Substitution problems for a minibinder against a DUF695 domain-containing protein

The target is a DUF695 domain-containing protein from Rhizobiaceae, and the sequence shown may be only one domain of it. "DUF" marks a domain of unknown function. The binder is a 75-residue minibinder.

Target sequence: MKLLMAFFAAITAWVVPMNSNAKDIYFTATGQEDGNALIFRSLKAMPAGVHEADLPHRVVILWRYETDLNGMPDADANNAQIALEDALLPLDVNEIGRQMLVVTGNNRKAWLWYVKDFDSWLAQLNKRLTTSPAYPIDISHSYEPQWSSYKDFIAGVSGL

Starting binder sequence: MKEFIIKRGDKVLTGFEKDGEPIARLEADGEVTEAPLFNALNLFESFVENVEDDIDEDILRQQFYEMQSVFREPV

Computed backbone of the complex, before any changes:
């Protein structure tokens, strides 16, 4: 886990002197699943102005892919995944929902969101994707007003 | 303000915004180089120079893609 330790140390060192008014601080961590690397991209803390109960619905977008790159997406899959994420960026606002954690590896990419209202968020997602290719995504959701999934992840990451 | 840092030994690759423009900065061997974040292939190749393990290079490349994703503008 050398990369995990380096990221945490680097993020901490640079954030304090430069980001006294920083809004969104991102970090990356690594792990393993079935012998394959996992890469996590996450917000370090709750976004400013968000209380957990305002966005009580946990949503996971899951994209499974085939690869020869040790579980990591190839260039075509990665480009398509970036396009999906870009299309959904307007939904990433305190009043609608927040993308909090992204997991990549072992033949899938998953985006974890917390949203205000699942049906409304899903309708907006479908509208944003009307002109996009049919992405191979599965969407699941659950009621999680305590943000336990995100908080458990953060608690498990050393050096935060 | 956004900042994203990837370390590999003594090399440090940083993504940040400078006057609204996404920049990649590499600190290596006592030198600092910069390039536009979305046109930084040469800088990234310097960052991963002499990585022995293909798996480690793949991880670093994916982390660089994740860095770029943080700074991409809305569609």
């Amino acid at each position: 886990m050398k990369l995990l330790m380096a990221f945490f140390a680097a993020i901490t060192a640079w954030v304090v002197p430069m980001n006294s008014n920083a809004k969104d601080i991102y970090f990356t961590a690594t792990g393993q699943e079935d012998g394959n690397a996992l890469i996590f991209r996450s917000l370090k803390a709750m976004p400013a102005g968000v209380h957990e109960a305002d966005l009580p619905h946990r949503v996971v977008i899951l994209w499974r892919y085939e690869t020869d790159l040790n579980g990591m997406p190839d260039a075509d899959a990665n480009n398509a995944q970036i396009a999906l994420e870009d299309a959904l960026l307007p939904l990433d606002v305190n009043e609608i929902g927040r993308q909090m954690l992204v997991v990549t590896g072992n033949n899938r990419k998953a985006w974890l969101w917390y949203v205000k209202d699942f049906d409304s968020w899903l309708a907006q997602l479908n509208k944003r994707l009307t002109t996009s290719p049919a992405y191979p995504i599965d969407i699941s959701h659950s009621y999680e007003p305590q943000w336990s999934s995100y908080k458990d992840f953060i608690a498990g990451v050393s050096g935060l | 303000m956004k900042e994203f840092i990837i370390k590999r030994g003594d090399k440090v690759l940083t993504g940040f915004e400078k006057d609204g423009e996404p920049i990649a900065r590499l600190e290596a061997d006592g030198e600092v180089t910069e390039a536009p974040l979305f046109n930084a292939l040469n800088l990234f190749e310097s960052f991963v120079e002499n990585v022995e393990d293909d798996i480690d290079e793949d991880i670093l490349r994916q982390q660089f893609y994740e860095m770029q994703s943080v700074f991409r503008e809305p569609v």

The target site combines strands, a helix and loops. Its strands offer D24, I25, Y26, F27, T28 and T30, then A37, I39 and R41, then V102, T104 and K109. Its helix offers A75, N78, N79, I82, E85, D86 and L89, and nearby loops add W14, M18, K23, L69, N70, M72 and P73. Greasy patches therefore sit close to both positive and negative charges. The starting binder meets this surface mainly with its first strand (K2 and F4 against target Y26) and its second helix, where E66 forms salt bridges with target R41 and K109.

Structures and binding outcomes here are all computed; plausible as they may be, none has been measured.

Each round applies one or two substitutions to the parent sequence, meaning the best design so far. Try to answer before reading the prediction.

1. I'm tempted to drop the pair D58F and S69R from the panel. Would that mean missing a better binder?

Prediction: No, drop it; binding is expected to decline greatly, and the parent sequence stays. Both positions are on the binder's second helix. In the parent, D58 lightly touches target L69 and N70, while S69 makes slight contact with R41, I82 and E85. With both changed, the model finds no placement it can trust, so there are no new contacts to read. One possible reason is that R69 brings positive charge towards target R41, but the pair does not show which substitution does the harm.

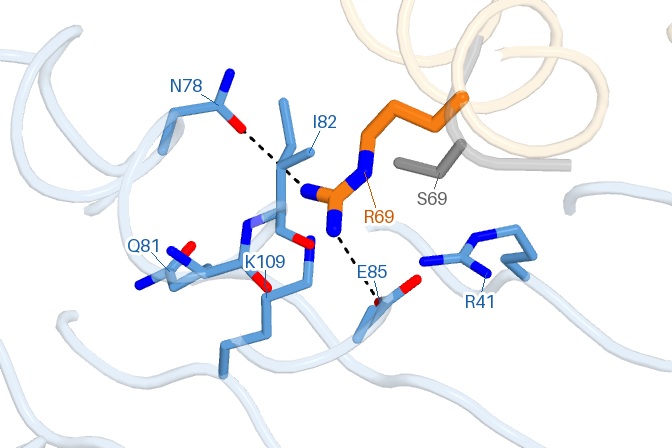
Close-up of S69R, with the old side chain gray, the new one orange, and target residues R41, N78, Q81, I82, E85 and K109 blue. Throughout, dashed lines are the polar contacts of just the one model drawn; the text goes by what most predictions agree on, which may be fewer bonds.

2. Is the pair F38K and E73M a gain-of-affinity substitution?

Prediction: Yes, affinity is predicted to improve, and the double mutant becomes the parent sequence. K38, like F38 before it, sits in a loop without steady target contact. In the loop near the binder's end, E73 grazes target D86, whereas M73 grazes I82. The pose shifts, costing R72 its contact with I82 and P74 its contact with L89. Removing an acid from beside acidic D86 may help, though the two substitutions are not tested apart.

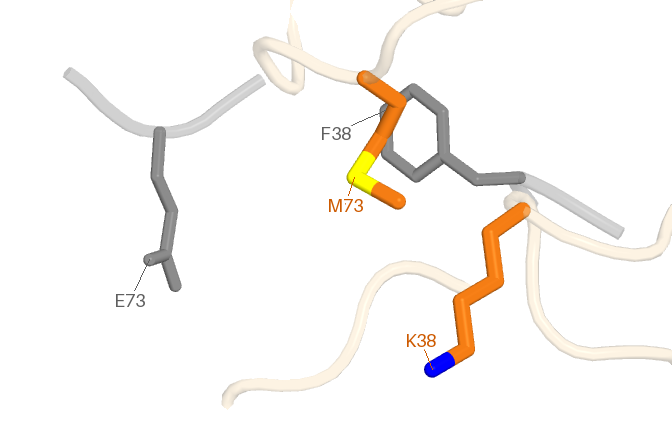
Close-up of E73M and F38K, the old binder laid onto the new pose, with old side chains gray, new ones orange, and no target residue close enough to be drawn.

3. Categorise E3F: affinity-enhancing, affinity-reducing, or affinity-neutral.

Prediction: Affinity-reducing, by a large margin; the parent sequence stays. E3 is on the binder's first strand, lightly touching target D24 and Y26. With F3 the model no longer commits to a pose, so the new side chain's contacts are unknown. A plausible inference is that a bulky, nonpolar ring suits this spot beside charged D24 poorly.

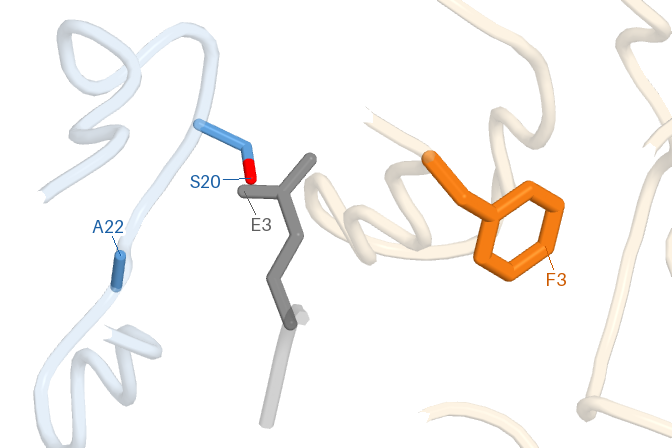
Close-up of E3F, the variant laid onto the earlier design's pose, with the old side chain gray, the new one orange, and target residues S20 and A22 blue.

4. True or false: the pair E3N and I5V would boost the binder's affinity for the target.

Prediction: False; affinity is expected to stay about level, and the parent sequence is kept. Both residues are on the first strand. N3 brushes target N19 instead of D24 and Y26, and V5 rests against P17 where I5 met V16. As the pose shifts, F4 gains V16 but loses T28, E66 reaches I39, and S69 settles against R41. These exchanges may roughly cancel. N3 is uncharged but still polar, so this pair at least tolerates the loss of the acid.

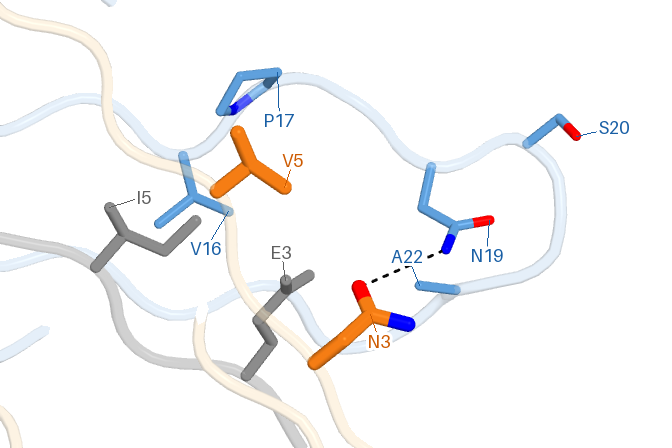
Close-up of E3N and I5V, with old side chains gray, new ones orange, and target residues V16, P17, N19, S20 and A22 blue.

5. True or false: the pair K2D and Q62R makes the binder a weaker binder of the target.

Prediction: True, it is predicted to become much weaker, and the parent sequence stays. K2, on the first strand, lies against target Y26. Q62, on the second helix, nestles among I39, M72, P73 and T104. The changed binder has no dependable modelled pose, so neither D2 nor R62 can be assigned contacts. R62 would put a charge where a neutral side chain met a mostly nonpolar pocket, a likely strain, but K2D may be equally to blame.

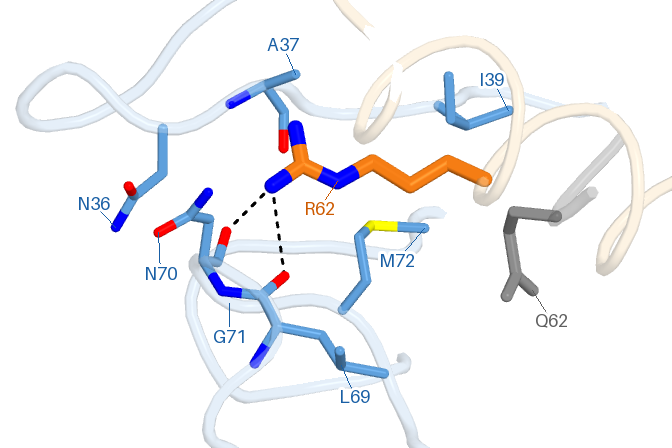
Close-up of Q62R, with the old side chain gray, the new one orange, and target residues N36, A37, I39, L69, N70, G71 and M72 blue.

6. I'm tempted to drop E52K from the panel. Would that mean missing a better binder?

Prediction: No, it is expected to bind about the same, and the parent sequence is unchanged. Position 52 is on the binder's first helix, and neither E52 nor K52 holds steady contact with the target. Elsewhere, Q62 gains a hydrogen bond to target N78 while I59 loses its contact with M72. Reversing a charge that does not touch the target would plausibly matter little at the interface.

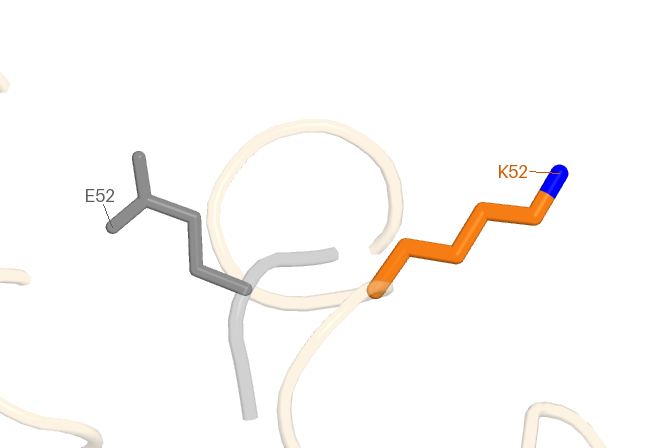
Close-up of E52K, the old binder laid onto the new pose, with the old side chain gray, the new one orange, and no target residue close enough to be drawn.

7. Is D58F a gain-of-affinity substitution?

Prediction: Yes, affinity is predicted to improve, and D58F joins the parent sequence. At the start of the second helix, D58 lightly touches target L69, N70 and M72; F58 has no steady contact in this model. Meanwhile Q62 gains a hydrogen bond to N78, V70 reaches R41, and I59 lets go of M72. Taking an acid away from nonpolar L69 and M72 may help. Since D58F does well alone here, its failure alongside S69R in round 1 looks less likely to be its own doing.

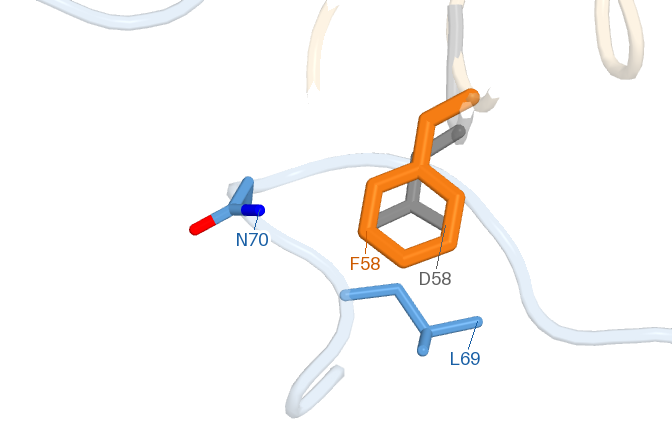
Close-up of D58F, with the old side chain gray, the new one orange, and target residues L69 and N70 blue.

8. Categorise E3P: affinity-enhancing, affinity-reducing, or affinity-neutral.

Prediction: Affinity-reducing, and severely so; the parent sequence stays. In this parent, E3 forms a salt bridge with target K23, and its backbone hydrogen-bonds with the backbone of D24 and Y26. P3 leaves the model without a reliable pose. Proline has no backbone N–H to give to a hydrogen bond and no charge to offer K23, so it probably disrupts this strand pairing.

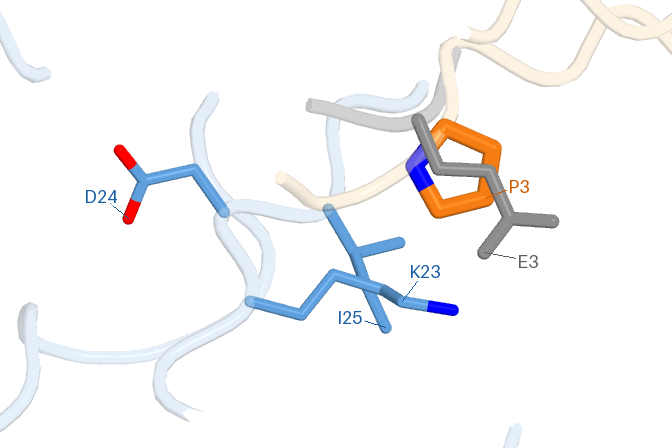
Close-up of E3P, the variant laid onto the earlier design's pose, with the old side chain gray, the new one orange, and target residues K23, D24 and I25 blue.

9. True or false: Y65E would boost the binder's affinity for the target.

Prediction: False; affinity is expected to go down sharply, and the parent sequence is kept. Y65, on the second helix, lies against target N78. With E65 the predicted complex loses its definition, and no replacement contact can be named. The likely cost is the broad aromatic surface that covers N78, which a smaller, charged glutamate cannot supply.

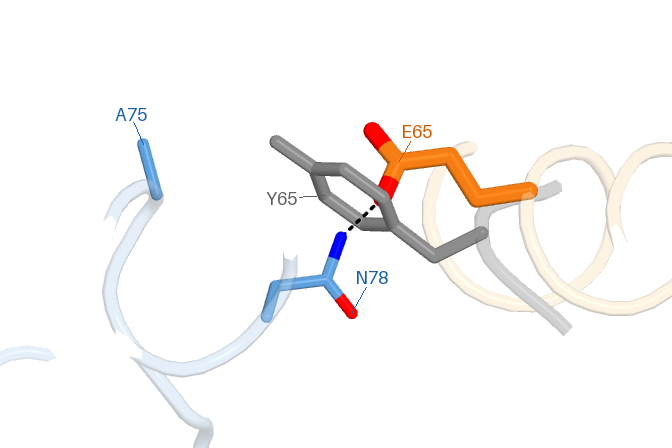
Close-up of Y65E, with the old side chain gray, the new one orange, and target residues A75 and N78 blue.

10. True or false: the pair I59V and S69R makes the binder a weaker binder of the target.

Prediction: True, it is predicted to become far weaker, and the parent sequence stays. Both positions are on the second helix. I59 fills space against target A37 and I39, while S69 only skims R41, I82 and E85. The double mutant yields no trustworthy pose. Added positive charge near R41 is again a candidate reason, but valine is also smaller than isoleucine, and the pair cannot separate the two effects.

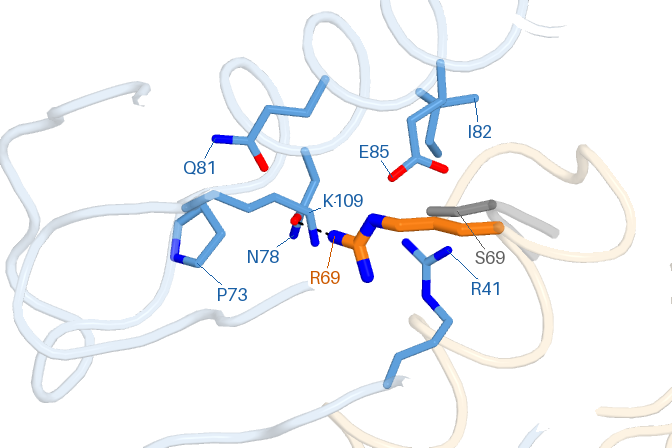
Close-up of S69R, with the old side chain gray, the new one orange, and target residues R41, P73, N78, Q81, I82, E85 and K109 blue.

11. I'm tempted to drop E66Y from the panel. Would that mean missing a better binder?

Prediction: No, drop it; binding is expected to fall steeply, and the parent sequence stays. E66, on the second helix, forms salt bridges with target R41 and K109 and a hydrogen bond to T104. Y66 leaves the pose unresolved. Tyrosine is polar but carries no negative charge, so it cannot replace those salt bridges, which probably accounts for much of the loss.

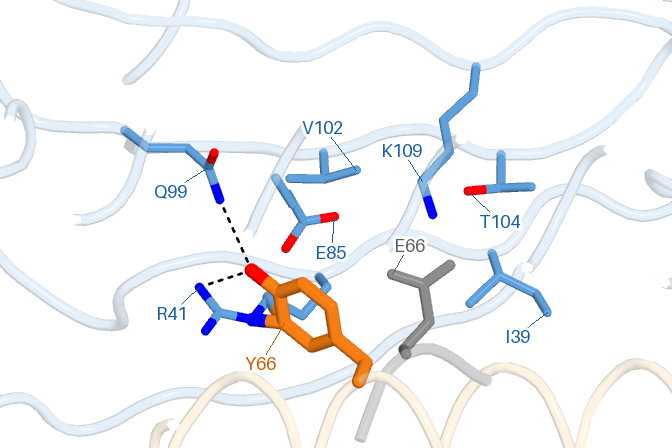
Close-up of E66Y, with the old side chain gray, the new one orange, and target residues I39, R41, E85, Q99, V102, T104 and K109 blue.

12. Is the pair N50L and E52K a gain-of-affinity substitution?

Prediction: Yes, affinity is predicted to improve, and both substitutions enter the parent sequence. They are on the first helix, and neither the old nor the new side chains hold steady contact with the target. The visible gains are elsewhere: F58 now rests against target A37 and N70, and R72 against E85. The extra contact from F58 may contribute. E52K alone was neutral in an earlier parent, but N50L has not been tried alone, so credit stays with the pair.

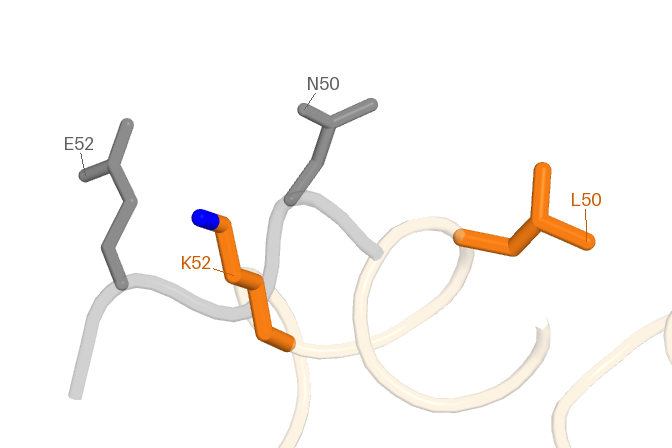
Close-up of N50L and E52K, the old binder laid onto the new pose, with old side chains gray, new ones orange, and no target residue close enough to be drawn.

13. Categorise the pair I59V and S69R, now in the new parent: affinity-enhancing, affinity-reducing, or affinity-neutral.

Prediction: Affinity-reducing, again by a large margin; the parent sequence stays. This time contacts can be read. V59 meets target T30 instead of A37 and I39. R69 hydrogen-bonds to N78 and touches I82, but lies near the like charges of R41 and K109. F58 loses A37 and N70, Q62 loses P73, and R72 gains L89. Charge repulsion around R69 is a reasonable suspect, with I59V still a possible partner in the loss.

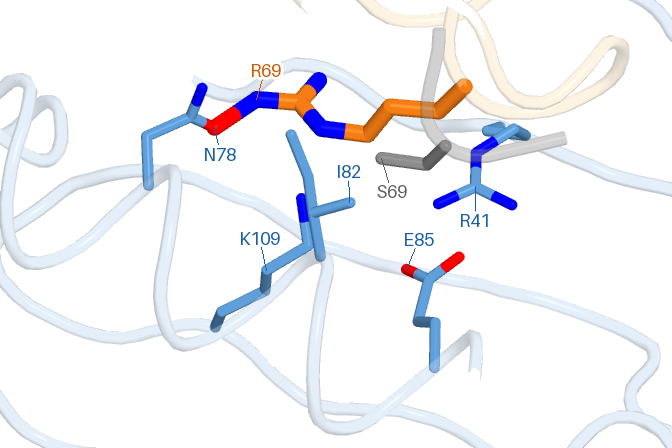
Close-up of S69R, with the old side chain gray, the new one orange, and target residues R41, N78, I82, E85 and K109 blue.

14. True or false: S69R would boost the binder's affinity for the target.

Prediction: False; affinity is expected to drop greatly, and the parent sequence is kept. Tested alone, R69 gains a hydrogen bond to target N78 and contact with I82 and E85, yet it sits near positively charged R41 and K109. R72 reaches L89 and V75 reaches I82, while F58 gives up A37 and N70 and Q62 gives up P73. Repulsion from R41 and K109 may outweigh the new contacts. S69R is therefore sufficient by itself to spoil this parent in the model.

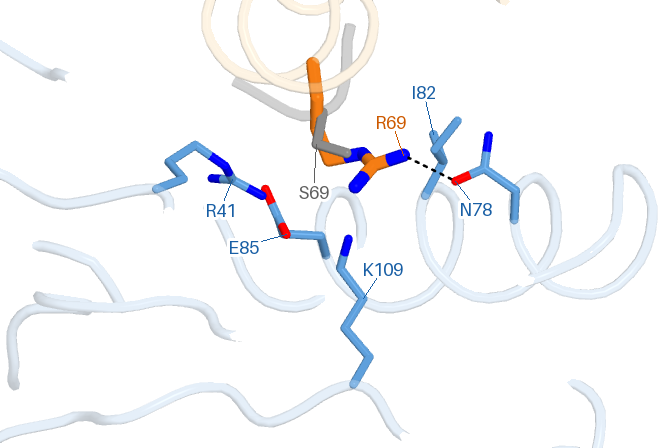
Close-up of S69R, with the old side chain gray, the new one orange, and target residues R41, N78, I82, E85 and K109 blue.

15. True or false: D53N makes the binder a weaker binder of the target.

Prediction: True, it is predicted to become weaker, and the parent sequence stays. Position 53 is on the first helix, and neither D53 nor N53 steadily touches the target. At the binder's end, R72 trades target E85 for L89, and P74 loses I82. Exchanging R72's acidic neighbour for a nonpolar one may cost something, but the contacts do not show how a change at 53 would cause it.

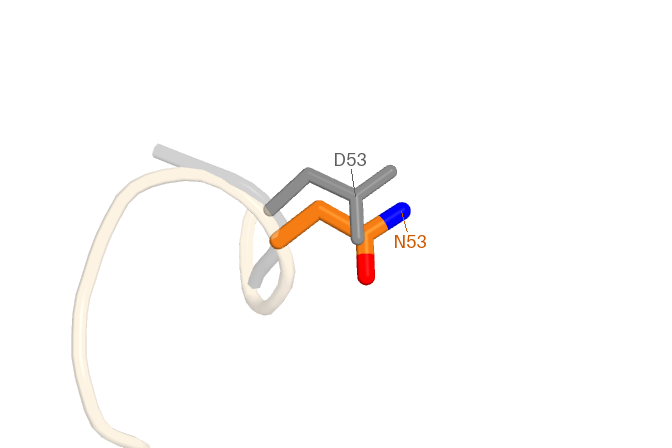
Close-up of D53N, with the old side chain gray, the new one orange, and no target residue close enough to be drawn.

16. I'm tempted to drop I55V from the panel. Would that mean missing a better binder?

Prediction: No, drop it; binding is expected to decline heavily, and the parent sequence stays. Position 55 is in the loop between the binder's helices. I55 touched target N70 in the starting design, but in this parent neither I55 nor V55 has steady contact. The only listed change is R72 gaining L89. The contacts leave so large a loss unexplained.

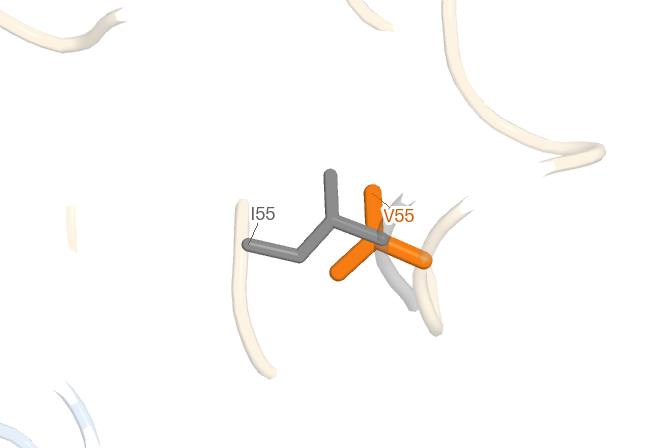
Close-up of I55V, with the old side chain gray, the new one orange, and no target residue close enough to be drawn.

17. Is the pair S69R and P74K a gain-of-affinity substitution?

Prediction: No, it is predicted to reduce affinity substantially, and the parent sequence is kept. R69 hydrogen-bonds to target N78 and touches I82, with the like charge of K109 nearby. In the end loop, P74 rests against I82, but K74 finds no steady partner. I5 gains I25, while F58 loses A37 and N70 and Q62 loses P73. S69R alone already gives a large loss, so the added harm from P74K, if any, cannot be judged.

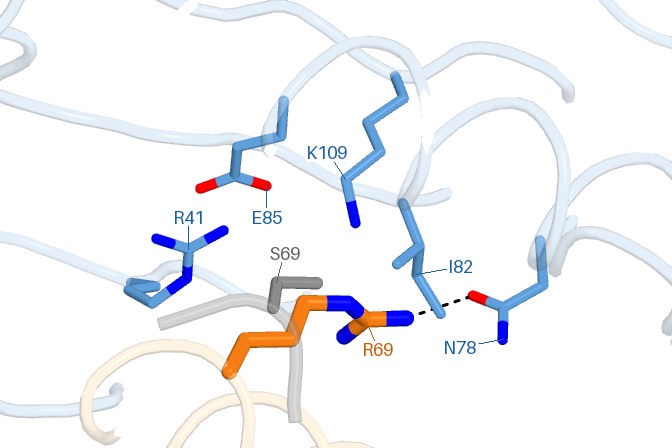
Close-up of S69R, with the old side chain gray, the new one orange, and target residues R41, N78, I82, E85 and K109 blue.

18. Categorise the pair F44Y and S69R: affinity-enhancing, affinity-reducing, or affinity-neutral.

Prediction: Affinity-reducing, with a large expected loss; the parent sequence stays. Position 44, on the first helix, lacks steady target contact before and after. R69 now forms salt bridges with target E85 and D86, though it also lies against like-charged R41. D56 gains a hydrogen bond to N70, F58 gains L69 and I59 gains M72. Against that, E3 loses its backbone bond with D24, and F4 loses Y26 and T28. Losing these first-strand contacts may outweigh the new salt bridges.

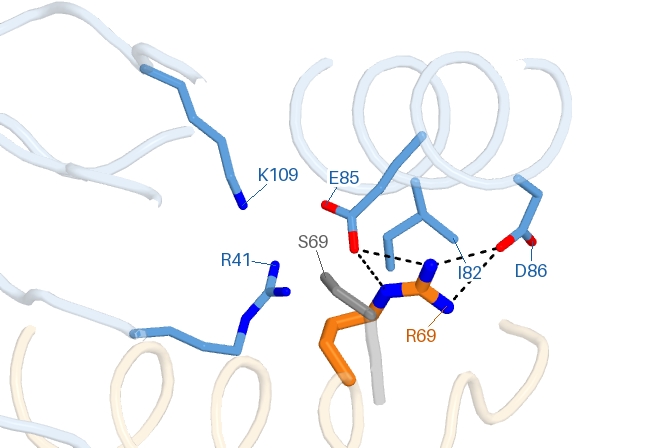
Close-up of S69R, with the old side chain gray, the new one orange, and target residues R41, I82, E85, D86 and K109 blue.

19. True or false: the pair D56P and S69R would boost the binder's affinity for the target.

Prediction: False; affinity is expected to go far down, and the parent sequence stays. Position 56 is in the loop before the second helix and has no steady target contact with either residue. R69 again bonds to target N78 and touches I82 while crowding R41 and K109. E66 now lies near like-charged E85, V70 loses R41, and R72 swaps E85 and D86 for L89. The unfavourable charge pairings fit the loss, but D56P's share is unknown.

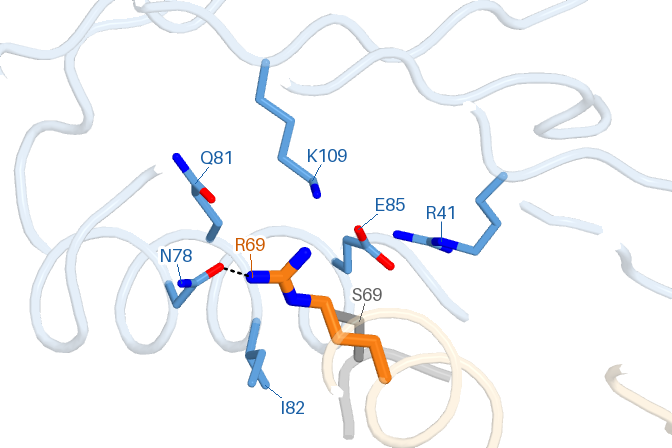
Close-up of S69R, with the old side chain gray, the new one orange, and target residues R41, N78, Q81, I82, E85 and K109 blue.

The overall best design is the parent sequence from round 12, carrying F38K, N50L, E52K, D58F and E73M. It is predicted to bind far better than the starting design, with a confident modelled interface.

Final binder sequence: MKEFIIKRGDKVLTGFEKDGEPIARLEADGEVTEAPLKNALNLFESFVELVKDDIDEFILRQQFYEMQSVFRMPV

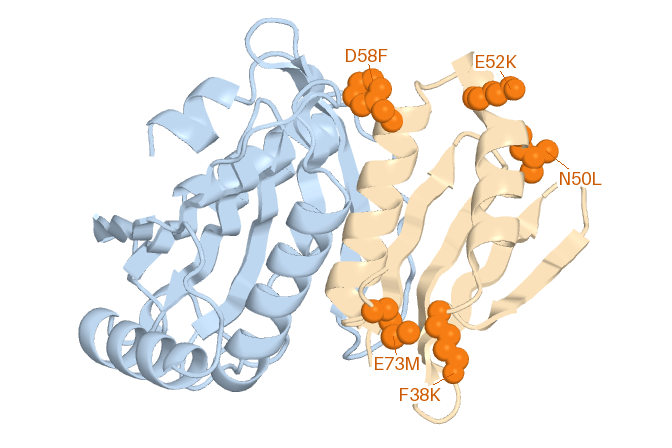
The whole final complex, with the target pale blue, the binder pale orange, and the side chains that differ from the start shown as orange spheres.

What this target wants from a binder

The predictions favor a first strand that pairs backbone to backbone with target D24 and Y26, with F4 covering Y26, T28 and R41. At position 3, glutamate can also bridge to K23. Phenylalanine and proline look harmful there, while asparagine is tolerated together with I5V.

On the second helix, they favor an acid at 66 for R41 and K109, and an aromatic at 65 against N78. F58 suits the area around A37, N70 and M72 better than aspartate does. Keeping nonpolar I59 and neutral, polar Q62 is sensible, though their replacements were never tested alone. Position 69 should stay small and uncharged: arginine fails alone and in every pair tried, even when it finds acidic partners.

Residues away from the interface matter too. I55 and D53 are best kept, for reasons the contacts do not reveal. E52K alone is neutral, and the gains from N50L with E52K, and from F38K with E73M, belong to the pairs. Above all, the predictions advise against adding positive charge beside R41 and K109, or giving up the acid that answers them.